# Tuning a minibinder against a tail fiber assembly protein

The target is a tail fiber assembly protein: MNYKQFYTYDENGDYLETILVFEDEKGLINQPKNSTNIEPSIIENGIARAMYYPKWDGSIWKEDKERWESENPIIPAEKTEIEKLREELLLTQEALAALFESNLG

The starting minibinder is: SLRRRARRMARRVAREAERRGYGRNGKLVKIILSSPGRREVTVREPLSEDELVELIEDFMRKYRDLEVRVEPLPQ

The two are predicted to dock like this:
């Protein structure tokens, strides 16, 4: 079974989707309009990954990782609801203990 | 073996397609590769079970370091 993967893009070069194209009845693999056989991937630290926001410039894919990071900011580790409640409980227990000791004493 | 794993996946996809009421003549599928930045490959032509097994096996060979999943699509 013979096929190729093609990576499609819109009129601005922005990646749309990956599709498989199989041989037609004549044995030809017909490349779709506005597509490339070059995978939008990048090697980081020796490991391949998919590009974020790939944009085709006519010959290569370019990643806009900074755009992705600005639209998906790394939120500093937010305390979970449970962590917030535990901290509030601990502070309350410490305040109550301090009050209790002062009254006993 | 890769072929045995691919056949189990293909049969699972066929059962899922039947359960969802998707068509009986071949299977439209989406292949999902788990990597940083999820990749999805759409197969828009229906495949026989044997064709699907071959395709899954090819993908498992090509993407040895990734988890390969396959889901049925409506026809």
């Amino acid at each position: 079974m013979n096929y190729k993967q093609f990576y499609t893009y819109d009129e601005n070069g922005d990646y749309l989707e990956t599709i498989l194209v199989f041989e037609d009845e004549k044995g030809l693999i017909n490349q779709p309009k506005n597509s490339t056989n070059i995978e939008p991937s990048i090697i980081e630290n020796g490991i391949a990954r998919a590009m974020y926001y790939p944009k085709w410039d006519g010959s290569i894919w370019k990643e806009d990782k900074e755009r992705w990071e600005s639209e998906n900011p790394i939120i500093p580790a937010e305390k979970t609801e449970i962590e917030k409640l535990r901290e509030e409980l601990l502070l309350t227990q410490e305040a109550l203990a301090a009050l209790f000791e002062s009254n006993l004493g | 073996s890769l072929r045995r794993r691919a056949r189990r996946m293909a049969r699972r996809v066929a059962r899922e397609a039947e359960r969802r009421g998707y068509g009986r003549n071949g299977k439209l599928v989406k292949i999902i590769l788990s990597s940083p930045g999820r990749r999805e490959v759409t197969v828009r032509e229906p495949l026989s079970e044997d064709e699907l097994v071959e395709l899954i096996e090819d993908f498992m060979r090509k993407y040895r370091d990734l988890e390969v999943r396959v889901e049925p699509l409506p026809q």

All structures and outcomes here are computed, not measured by experiment.

## The second helix and the loops

Is there any binding benefit from swapping L to W at position 55 and F to V at position 59 of the binder? None; the pair is a large predicted liability. On the second helix, L55 and F59 both rest against target Y3 and L20, while the variant cannot be placed reliably. Enlarging one side chain and shrinking the other probably spoils a shared hydrophobic surface.

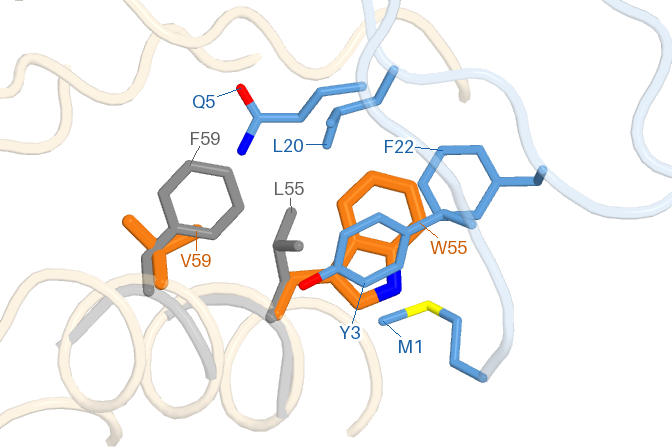
L to W at position 55 and F to V at position 59, overlaid on the earlier pose, with old side chains gray, new ones orange and target residues, including Y3 and L20, blue. Throughout, dashed lines are the polar contacts of just the one model drawn; some don't hold up in repeat predictions, and the text doesn't count them.

Does binding change with P to A at position 36, E to V at position 54 and D to S at position 58? It seems to: predicted binding weakens sharply. Binder P36 lies against target R49 and shares a backbone hydrogen bond with A50, while binder E54 holds target M1 and binder D58 grazes target Y3. No dependable complex emerges afterward, perhaps because proline's rigidity and glutamate's hydrogen bond to the M1 backbone go together.

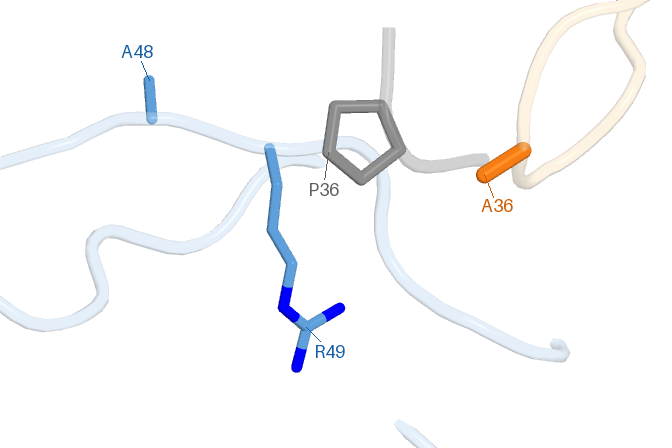
P to A at position 36, beside target A48 and R49.

Which word fits binding after G to W at position 37 and L to Y at position 47, stronger or weaker? Weaker, by a wide predicted margin. In the binder's loops, G37 skims target A50 and L47 leans on target F22. The variant's placement is uncertain; the larger aromatic rings may be hard to accommodate.

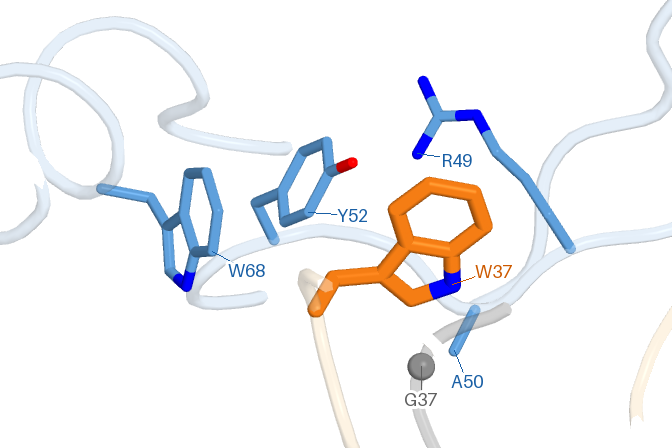
G to W at position 37, near target R49, A50, Y52 and W68.

## The paired strand

Which binds more tightly, the running best or a variant with R to L at position 39, E to Q at position 40 and E to D at position 51? The running best, by far, in the prediction. Binder R39 forms a salt bridge with target E39, binder E40 brushes target Y15 and T18, and binder E51 meets target M1. Leucine cannot keep that bridge, which may be one reason the variant finds no clear seat.

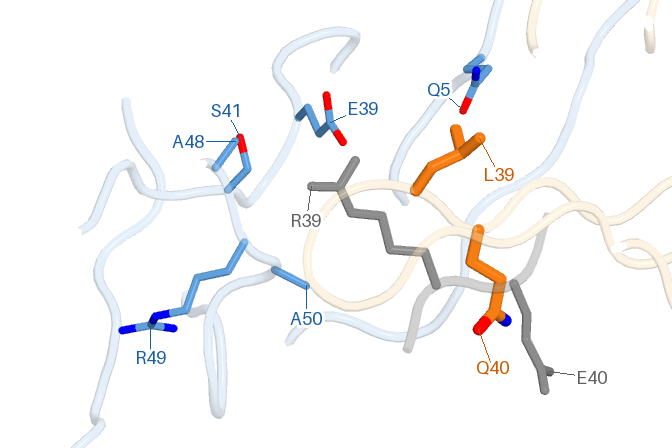
R to L at position 39 and E to Q at position 40, overlaid on the earlier pose near target Q5 and E39.

Would the binder do better or worse with R to W at position 39, V to H at position 43 and L to M at position 55? Much worse, the model suggests. The charge facing target E39 disappears again, and polar histidine replaces a valine nestled against target L20 and F22. Either could hurt, as could reshaping binder L55, but there is no trustworthy structure to consult.

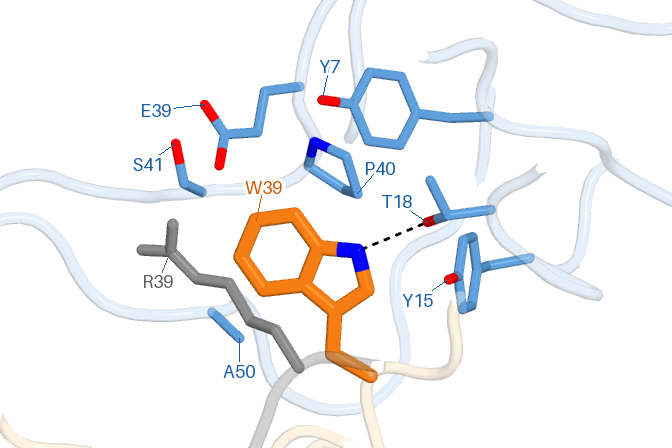
R to W at position 39, among target Y7, T18 and E39.

Is anything gained from L to V at position 28 and T to I at position 42? No, predicted binding falls steeply. Binder L28 has no lasting contact, while T42 pairs its backbone with target T18 and L20. Isoleucine could in principle make the same hydrogen bonds, so the contacts do not explain why this variant cannot be positioned convincingly.

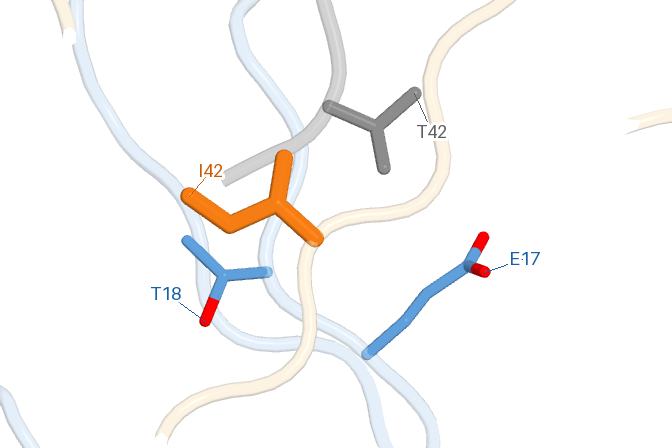
T to I at position 42, next to target E17 and T18.

## The strand and its flanking loops

Do G to L at position 37 and K to Q at position 62 affect binding? They seem to: predicted binding improves, and this variant replaces the starting design as the running best. The binder shifts, and L37 settles against target L99, where glycine only skimmed target A50. Position 62 trades a faint touch on target Q5 for one on Y3. The new hydrophobic contact is a plausible cause, though neither swap is tested alone.

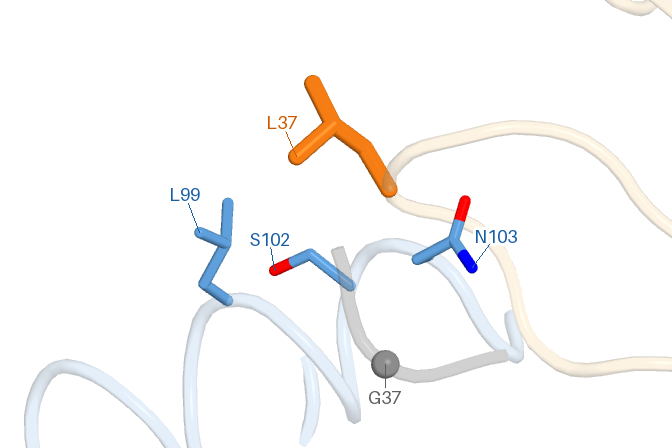
G to L at position 37 near target L99, S102 and N103, with the old binder overlaid on the new pose.

Is binding stronger or weaker with R to P at position 38 and E to R at position 45? Neither; it is predicted to be about equal, so the running best stays. Proline gives up arginine's contacts with target N103 and L104, while position 45 remains on target F22. As the binder moves, its L37 reaches target A50 and Y52 and its R39 regains the salt bridge, but its L47 leaves F22. Gains and losses may cancel.

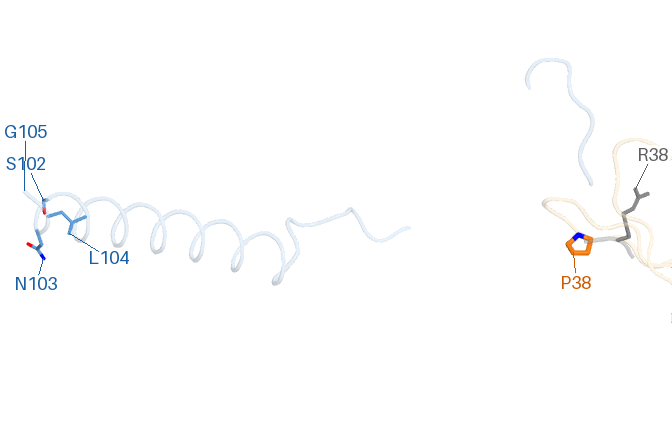
R to P at position 38, beside target N103 and L104.

Which holds the target more tightly, the running best or a variant with R to N at position 38, R to V at position 39 and L to Y at position 55? The running best has a large predicted lead. Its R38 contacts target N103 and L104, its R39 target Y15, and its L55 target Y3 and L20. The variant has no reliable arrangement; shorter side chains may fall short of their partners, and tyrosine may crowd the helix face.

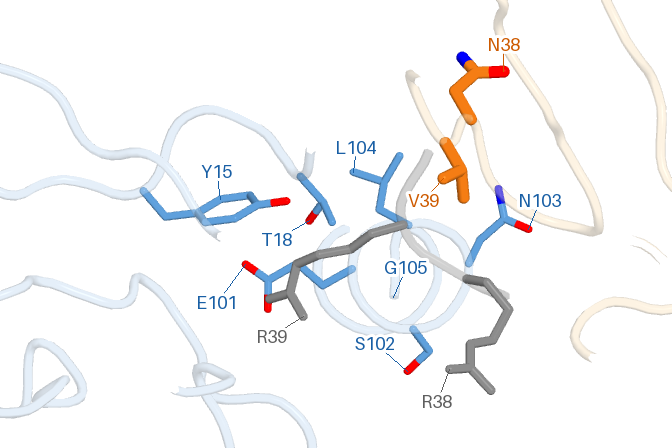
R to N at position 38 and R to V at position 39, overlaid on the earlier pose near target Y15, N103 and L104.

Would binding be better or worse after E to W at position 40, R to Y at position 44 and F to S at position 59? Far worse, as modelled. Binder E40 hardly reaches target T18, but R44 forms a salt bridge with target E17, and F59 covers target Y3 and L20. Removing both a charge pair and a hydrophobic anchor could explain why no convincing complex appears.

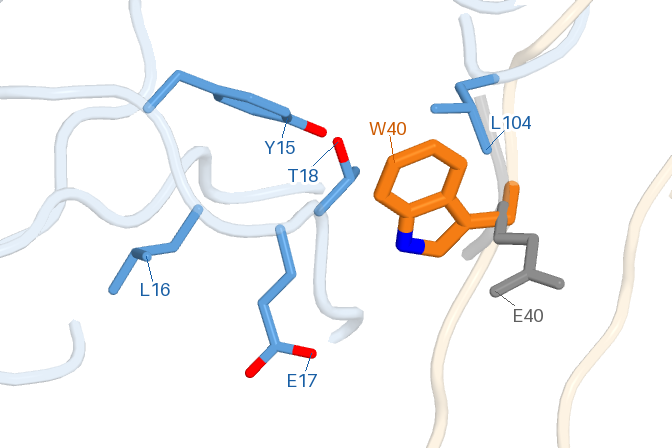
E to W at position 40, overlaid on the earlier pose near target Y15 and T18.

Does binding benefit from K to E at position 27, E to R at position 45 and D to E at position 50? Yes, the predicted benefit is large, and all three swaps join the running best. Positions 27 and 50 make no stable contact before or after, and position 45 stays on target F22. The binder shifts, however: its P36 recovers target R49 and the backbone bond to A50, and its L37 meets target A48. Arginine may suit this acidic target, but the same swap brought no net gain alongside P38, so it cannot take sole credit.

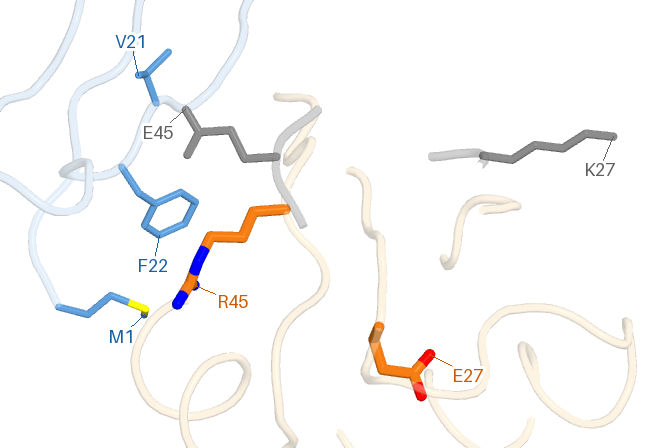
E to R at position 45 and K to E at position 27, with target M1, V21 and F22.

Do P to F at position 36, R to K at position 44 and L to E at position 55 alter binding? Apparently so: it is predicted to weaken greatly. Lysine keeps the charge facing target E17, but the proline on target R49 is gone and glutamate brings a charge to the patch at target Y3 and L20. Burying that charge is probably costly, though the variant's placement is too doubtful to tell.

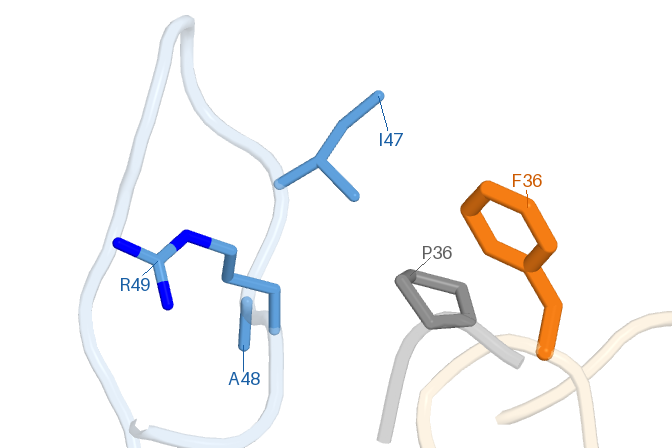
P to F at position 36, overlaid on the earlier pose near target I47, A48 and R49.

Stronger or weaker: what follows L to P at position 37, V to I at position 41 and R to K at position 44? Much weaker predicted binding. Binder I41 keeps valine's contacts with target T18 and L20, and binder K44 keeps the bridge to target E17 while adding I19. Position 37 moves from target A48 and R49 to A50 and Y52. Binder P36 loses target R49 and A50, and binder R39 trades its hydrogen bond to target Q5 for contact with A50. The rearranged loop looks the likeliest culprit.

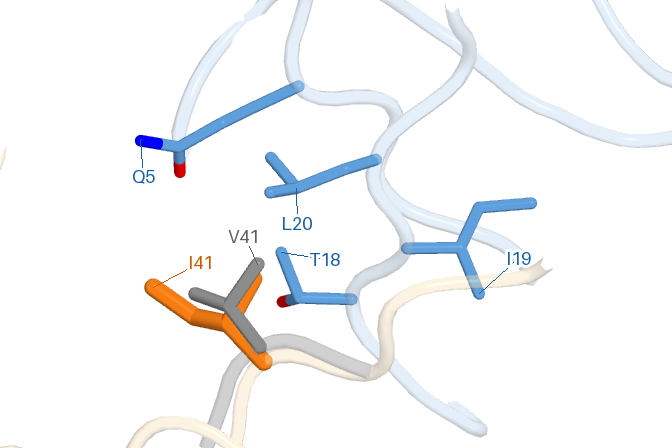
V to I at position 41, beside target T18 and L20.

## The helix ends and the loop before the strand

Which binds more tightly, the running best or a variant with E to V at position 40, E to P at position 51 and Q to M at position 62? The prediction heavily favors the running best. Binder E40 and Q62 make little or no contact, whereas E51 sits against target M1. Proline might lose that contact or distort the helix, but the variant yields no firm structure to check.

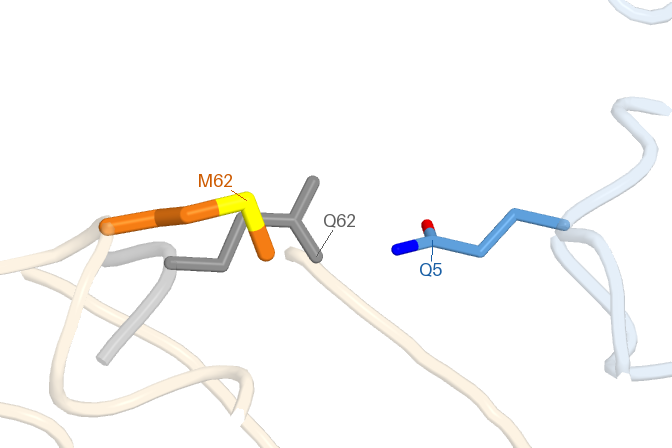
Q to M at position 62, overlaid on the earlier pose near target Q5.

Would the binder fare better or worse with L to S at position 37 and E to G at position 40? Considerably worse, by computation. Serine loses leucine's hold on target A48 and R49, while position 40 still grazes target T18. Binder P36 comes away from the target, and binder R38 takes over from R39 in bonding to target Q5. A small polar residue and a flexible glycine may leave this segment poorly supported.

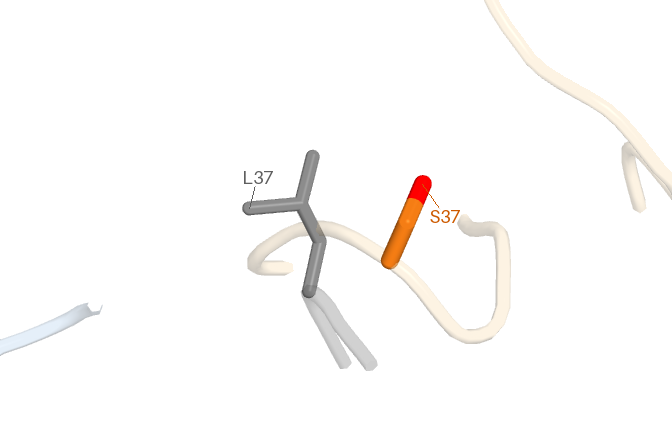
L to S at position 37, with the old binder overlaid on the new pose.

Is there any benefit in a round of A to L at position 14 and Y to H at position 63? None; it is a major predicted liability. Position 14 has no consistent target contact either way, but histidine loses tyrosine's hydrogen bond to target Q5, perhaps because it is shorter. Binder R39 also leaves Q5, for target P40 and the M51 backbone, and binder P36 loses its grip. An effect of L14 on the binder's fold remains possible.

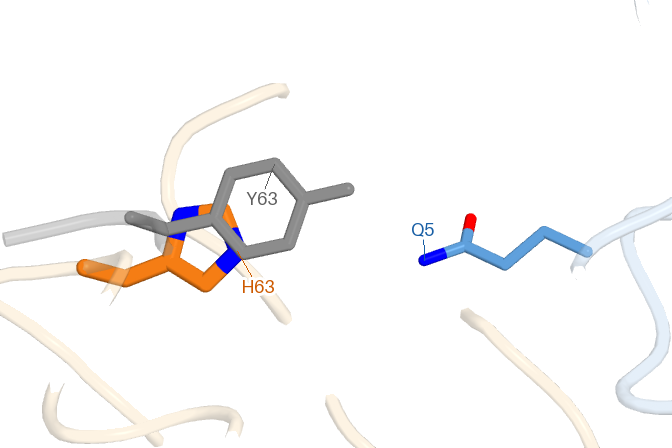
Y to H at position 63, with target Q5.

Does binding respond to A to L at position 14 together with L to G at position 37? It seems to: predicted binding drops a long way. Binder L14 again has no stable partner, and glycine gives up target A48 and R49. As in the previous round, binder P36 detaches and binder R39 moves from target Q5 to P40 and M51. The shared swap at position 14 may therefore contribute, especially as the starting design holds P36 in place despite having G37.

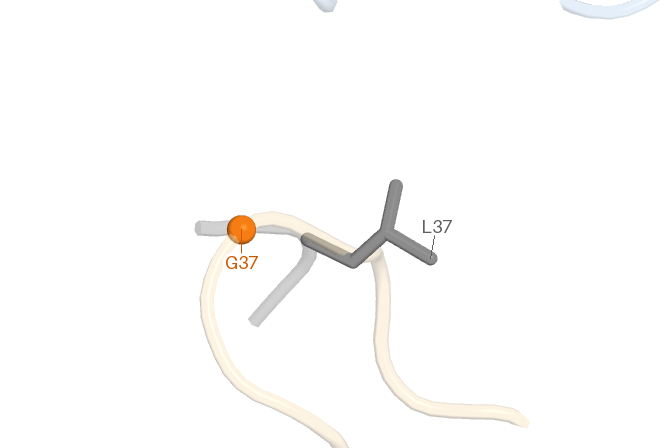
L to G at position 37, with the old binder overlaid on the new pose.

## The whole interface

The best design overall is: SLRRRARRMARRVAREAERRGYGRNGELVKIILSSPLRREVTVRRPLSEEELVELIEDFMRQYRDLEVRVEPLPQ

It carries G to L at position 37, K to Q at position 62, K to E at position 27, E to R at position 45 and D to E at position 50. It is predicted to bind far better than the start, with a confidently modelled interface.

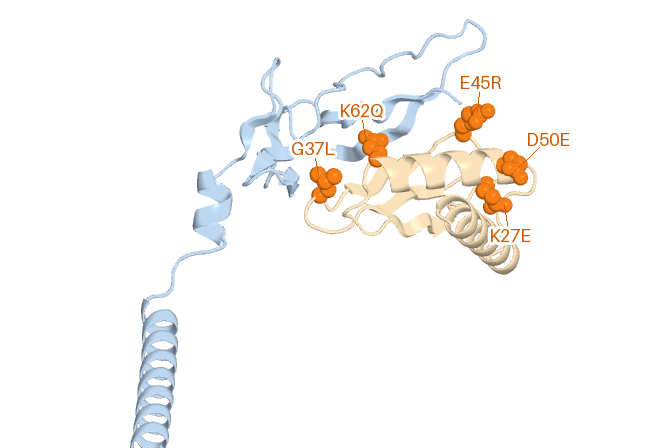
The final complex, with the target pale blue, the binder pale orange and side chains that differ from the start as orange spheres.

The predictions favor a binder strand that pairs through the T42 backbone with target T18 and L20, while hydrophobic binder residues V41, V43, L47, L55 and F59 cover target Y3, L20 and F22. They also favor rigid P36 and aliphatic L37 against target A48 through A50. Around this core, the favored design pairs its R39 with target E39 and its R44 with target E17, and lays its R45 on target F22. Its E51 and E54 meet target M1, and its D58 and Y63 hydrogen bond to target Y3 and Q5, respectively.

Since every round combines swaps, cautions about single positions are inferences. The predictions argue against removing the positive charges at binder positions 39 and 44, putting polar or differently sized side chains into the hydrophobic patch, replacing P36 or L37, shortening Y63, and enlarging A14.